Engineer: The target is protein S100-B-like isoform X2 from Salmoninae: MTDLESSLATIMEVFHRYAEKEGDKHKLKKSELKDLINEELPALTGQVKDQATMDSLMESLDTDGDSELDFQEFMTFVTMKSCDVYP

The starting antibody Fv is: VH: EVKLQQSGAELVKPGASVKLSCTASGFTSTFAIMHWVKQRPGQGLEWIGRILLPKLNTKYDPKFQGKATITVDMYSNIAYLRLTSLTSEDTAVYYCGRWEAFDLSFLWGAGTTVTVSS VL: DIELTQSPSSVPVTLGESVSISCRSSTSFPPDDENVKLYWFLQRPGQSPQLLIYYNTYRASGVSDRFSGSGSGTDFTLRISRVEAGDFGVYYCLQKYRTLYTFGSGTKLEIK

Where does it sit?

Analyst: On a helical surface spanning target Q51 to L61 and T76 to D84, plus the loop from D62 to S67. Its heavy chain (HC) and light chain (LC) are each numbered sequentially. All structures and outcomes here are computed, not measured.

Engineer: Would you expect I to A at HC position 33, with Y to F at LC position 58, to weaken binding?

Analyst: Yes, weaker binding is expected. HC I33 rests against target E59 and S60, and LC Y58 against target A52. The variant has no reliable pose, and neither replacement can be blamed individually.

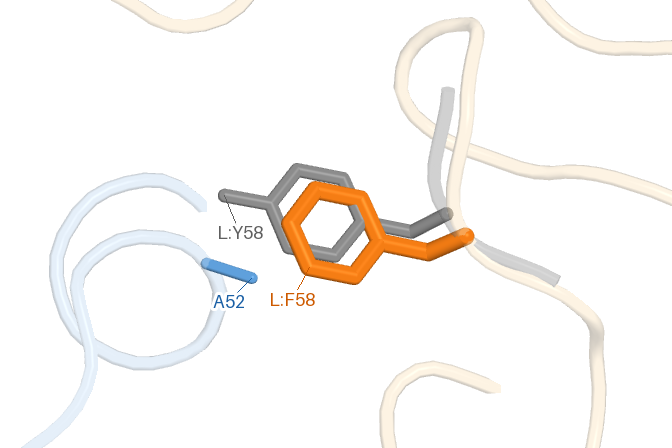
Y to F at LC position 58 near target A52, with the old side chain gray, the new one orange and the target blue. These views use one predicted model apiece and draw its polar contacts as dashes; a bond that most other predictions lack is treated as absent in the text.

Engineer: What happens with Y to Q at LC position 55?

Analyst: Predicted binding decreases. The tyrosine lies against target A52, D55 and S56, and hydrogen-bonds to E59 and the S56 backbone. The variant's pose is uncertain, but glutamine presumably cannot match the ring's broad surface.

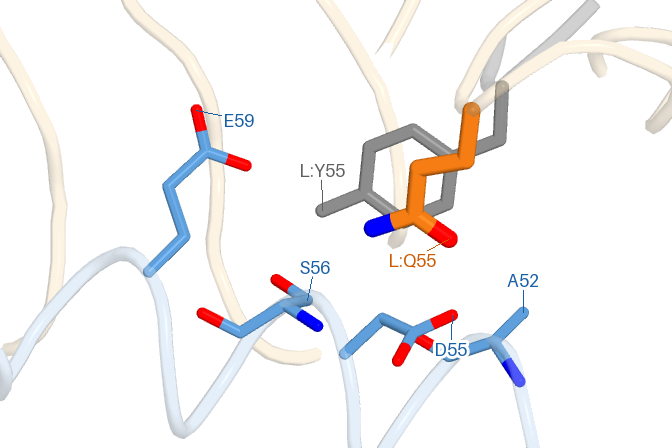
Y to Q at LC position 55, beside target A52, D55, S56 and E59.

Engineer: True or false: I to H at HC position 33, with E to Q at LC position 34, reduces binding.

Analyst: True, as modelled. The replacements affect packing against target E59 and S60 and a hydrogen bond to target S67, respectively. No dependable pose emerges, and either could be responsible.

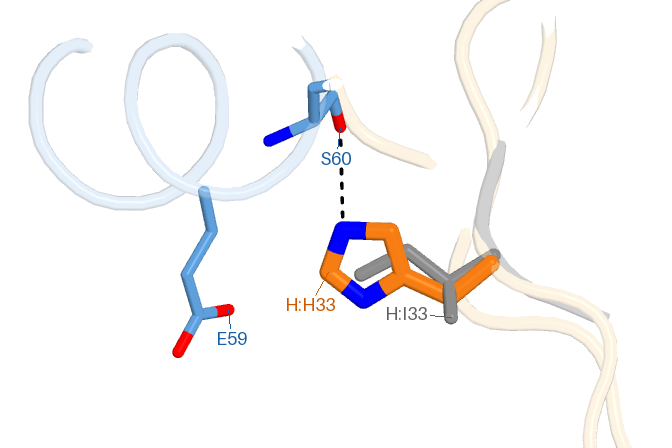
I to H at HC position 33, beside target E59 and S60.

Engineer: Does L to Y at HC position 104 weaken binding?

Analyst: The prediction says it does. This CDR-H3 leucine touches target A52. A bulkier ring may not fit there, though the variant's placement is too uncertain to tell.

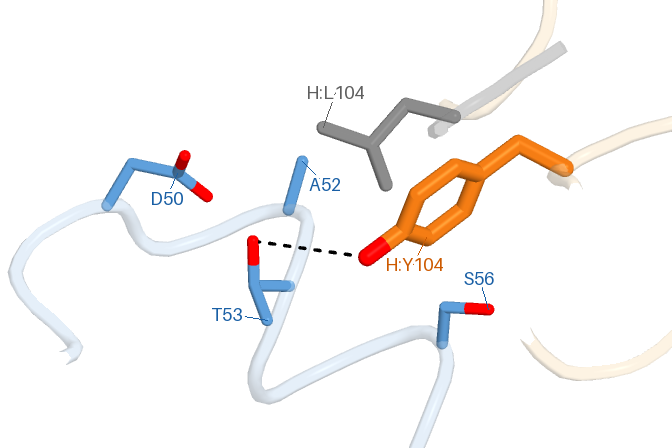
L to Y at HC position 104, near target D50, A52, T53 and S56.

Engineer: Should D to G at LC position 33 bind less well than the working design, still our starting sequence?

Analyst: No, comparable binding is anticipated. The aspartate's backbone hydrogen-bonds to target Q51, while glycine makes no lasting contact. That bond appears dispensable.

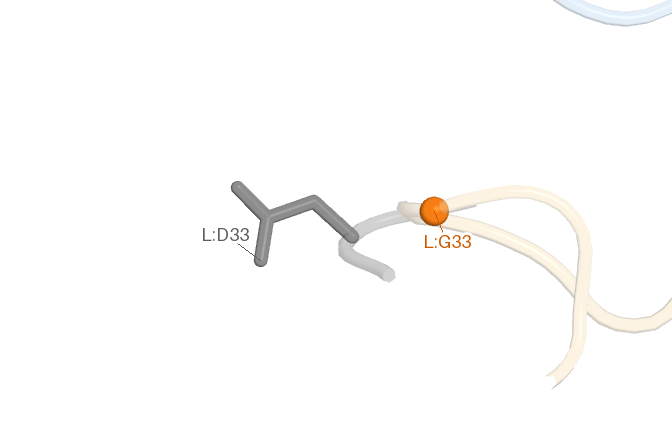
D to G at LC position 33, with no target residue close enough to draw.

Engineer: Suppose we introduce S to G at HC position 29. What happens?

Analyst: Computed binding stays put. Serine only grazes target D84, so glycine's lack of contact probably costs little. Elsewhere, HC F102 gains contact with target T53, and LC D33 loses its bond to target Q51.

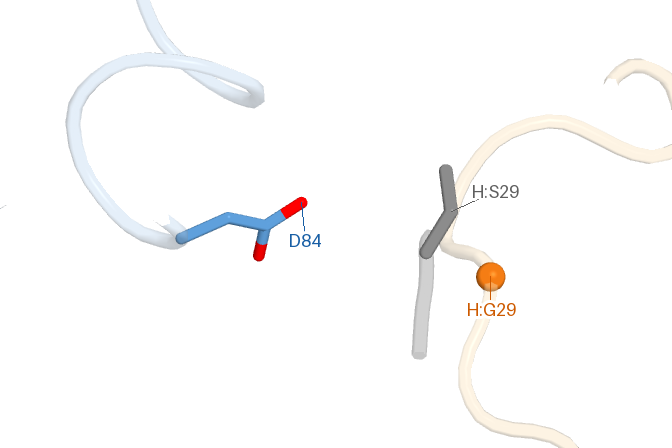
S to G at HC position 29, near target D84.

Engineer: True or false: Y to I at LC position 55 lowers binding.

Analyst: True, it is predicted to bind less well, with no trustworthy pose. Isoleucine is hydrophobic but lacks tyrosine's flat ring and hydrogen-bonding hydroxyl, suggesting that greasiness alone is insufficient.

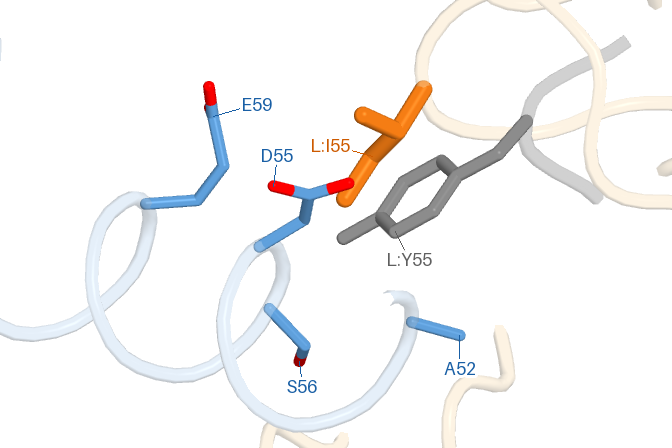
Y to I at LC position 55, beside target A52, D55, S56 and E59.

Engineer: Does A to T at HC position 101 weaken binding?

Analyst: No, it strengthens predicted binding. Threonine keeps alanine's backbone bond to target S56, packs against S56, L57 and S60, and hydrogen-bonds to S60. Its methyl and hydroxyl seem to suit this partly polar patch, even though LC D33 and N35 lose backbone bonds to the target. This becomes the working design.

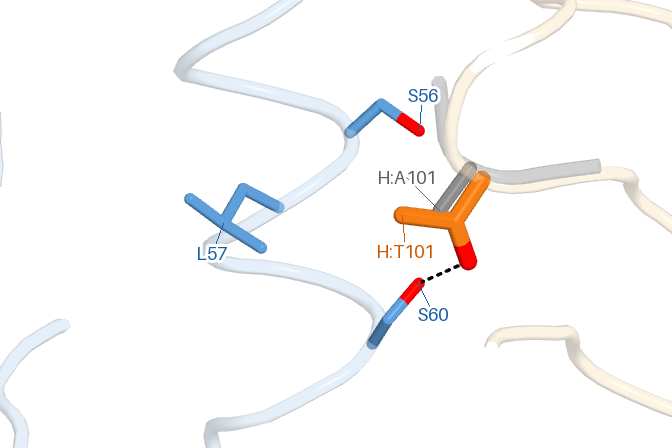
A to T at HC position 101, beside target S56, L57 and S60.

Engineer: Would you anticipate weaker binding from N to T at LC position 35?

Analyst: No, similar binding is expected. Both small polar residues touch and hydrogen-bond to target D55, so they look interchangeable. The working design keeps asparagine.

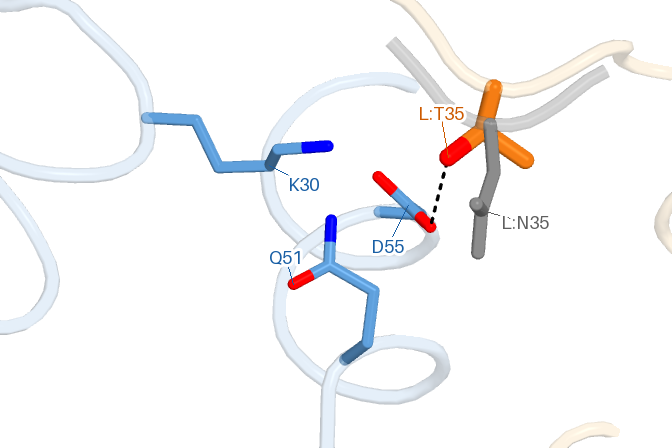
N to T at LC position 35, near target K30, Q51 and D55.

Engineer: What does Y to K at LC position 55 do?

Analyst: Predicted binding falls sharply, and the pose is unresolved. Lysine might seem suited to target D55 and E59, but like glutamine and isoleucine, it probably cannot reproduce tyrosine's combined packing and hydrogen bonding.

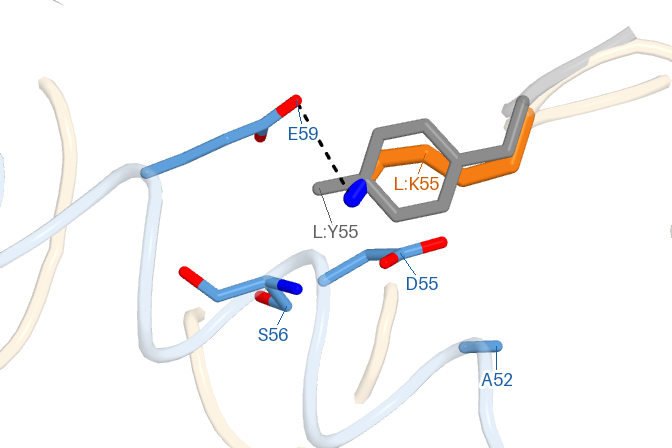
Y to K at LC position 55, beside target A52, D55, S56 and E59.

Engineer: True or false: Y to K at LC position 39, with K to R at LC position 96, impairs binding.

Analyst: False; the model has it binding better. LC position 39 trades a hydrogen bond to target E59 for a salt bridge, and LC position 96 adds another to its existing E59 packing. LC R98 also reaches target G65. Positive charge plausibly suits this glutamate, and both replacements enter the working design.

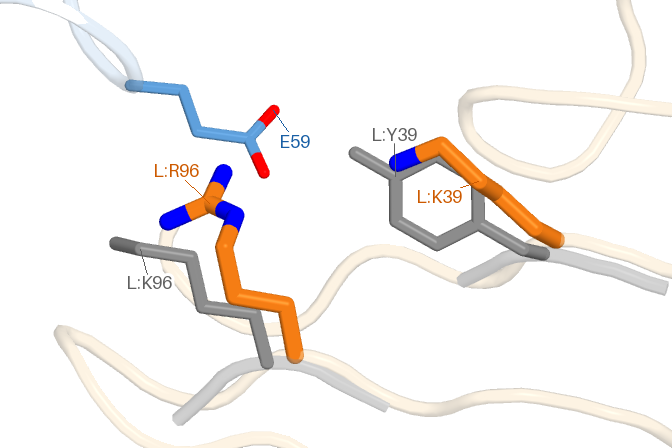
Y to K at LC position 39 and K to R at LC position 96, around target E59.

Engineer: Does reverting R to K at LC position 96 weaken binding?

Analyst: No, computed binding looks unaffected. Lysine still touches target E59 but forms no salt bridge. LC R98 lets go of target G65, while LC K37 gains contact with E59. This points to LC K39 as the main source of the previous gain. The working design retains arginine.

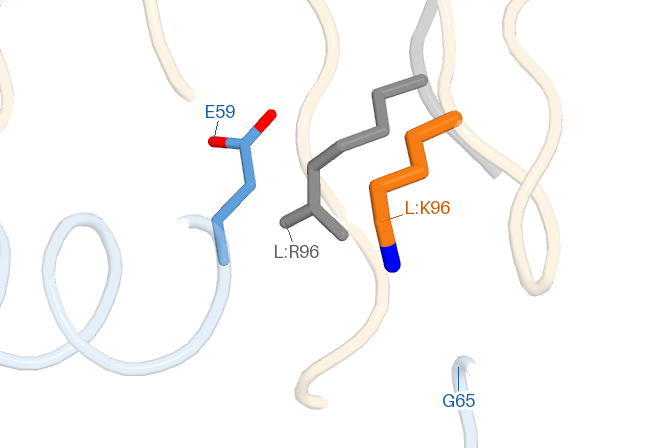
R to K at LC position 96, near target E59 and G65.

Engineer: Would T to M at HC position 101, with F to Y at HC position 102, be expected to bind less well?

Analyst: Yes, much weaker binding is anticipated. Methionine reaches target F77 but gives up the hydrogen bond to S60. Tyrosine loses phenylalanine's packing on target L57 and merely brushes F77 and K81. HC L52, LC R96 and LC R98 also lose interactions. The larger side chains may shift the fit, but their effects cannot be separated.

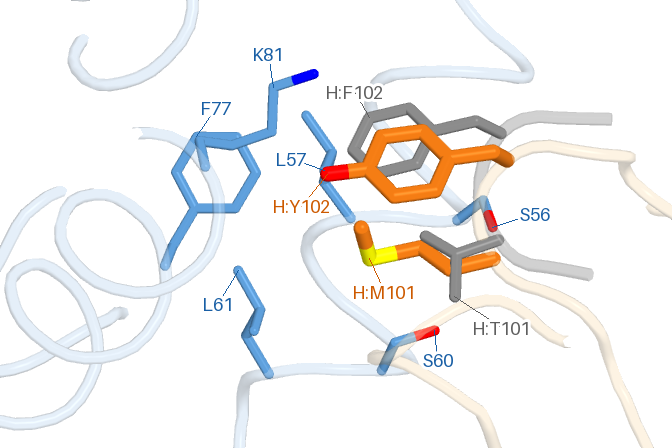
T to M at HC position 101 and F to Y at HC position 102, near target S56, L57, S60, L61, F77 and K81.

Engineer: What follows from F to H at HC position 31?

Analyst: Modelled binding decreases. Phenylalanine covers target L61, F77, M80 and K81, while histidine keeps only F77 and M80. HC F102 picks up target F77, but LC R96 and R98 each lose a polar interaction. A smaller, more polar ring probably suits this hydrophobic patch less well.

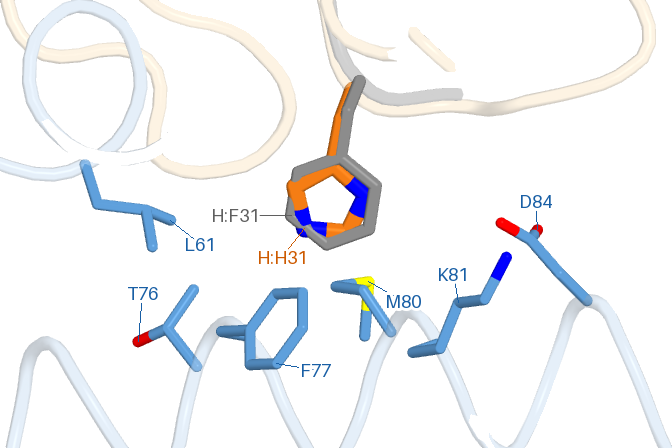
F to H at HC position 31, near target L61, T76, F77, M80, K81 and D84.

Engineer: True or false: reverting T to A at HC position 101 costs binding.

Analyst: True, predicted binding is far weaker. Only the backbone bond to target S56 remains at this position. HC L52 also leaves target S60, and LC R96 and R98 lose polar interactions, though LC K37 gains contact with target E59. Threonine may therefore steady the wider interface.

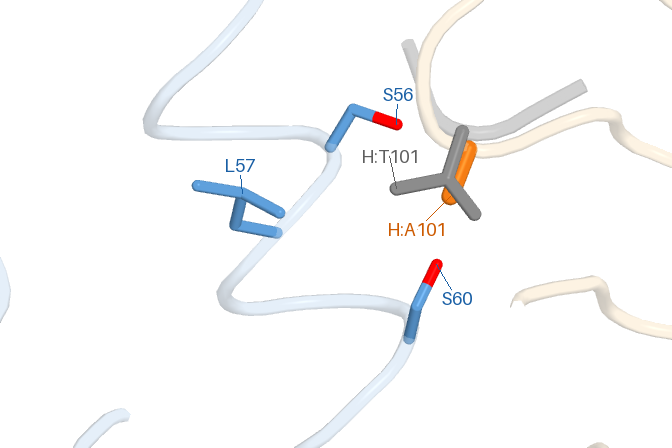
T to A at HC position 101, beside target S56, L57 and S60.

Engineer: Does K to N at HC position 55 weaken binding?

Analyst: No, stronger binding is predicted. This CDR-H2 lysine initially paired with target E73, but in the working design it only rests on T63. Asparagine instead hydrogen-bonds to the backbone of target L61, which its short amide seems well placed to reach. HC P54 gains target L61 and loses M80, while HC F31 trades target L61 for L57. The replacement is kept.

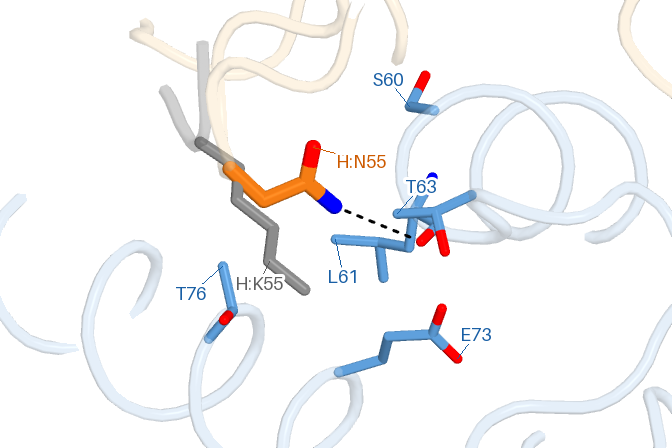
K to N at HC position 55, near target S60, L61, T63, E73 and T76.

Engineer: Which design is best overall?

Analyst: That one, with far better predicted binding than the start and a confidently modelled interface. It carries A to T at HC position 101, K to N at HC position 55, Y to K at LC position 39 and K to R at LC position 96: VH: EVKLQQSGAELVKPGASVKLSCTASGFTSTFAIMHWVKQRPGQGLEWIGRILLPNLNTKYDPKFQGKATITVDMYSNIAYLRLTSLTSEDTAVYYCGRWETFDLSFLWGAGTTVTVSS VL: DIELTQSPSSVPVTLGESVSISCRSSTSFPPDDENVKLKWFLQRPGQSPQLLIYYNTYRASGVSDRFSGSGSGTDFTLRISRVEAGDFGVYYCLQRYRTLYTFGSGTKLEIK

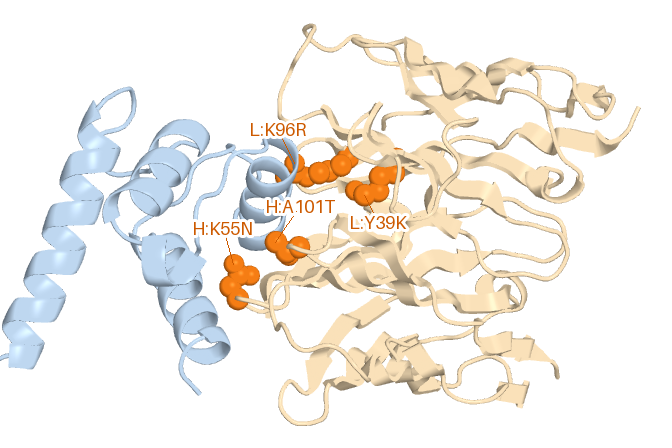
The final complex, with the target pale blue, the binder pale orange and the changed side chains as orange spheres.

Engineer: So what does this target want from a binder?

Analyst: The predictions favor tyrosine at LC 55 across target A52, D55, S56 and E59, and phenylalanine at HC 31 on the hydrophobic patch around target F77 and M80. They favor threonine at HC 101 to pack and bond with target S60, lysine at LC 39 to pair with target E59, and asparagine at HC 55 for the target's L61 backbone.

LC 96 accepts lysine or arginine, and HC 29, LC 33 and LC 35 tolerate the replacements tried. The predictions argue against glutamine, isoleucine or lysine at LC 55, histidine at HC 31, alanine at HC 101 and tyrosine at HC 104. HC I33 and F102 also seem worth keeping, though they were only changed alongside other residues.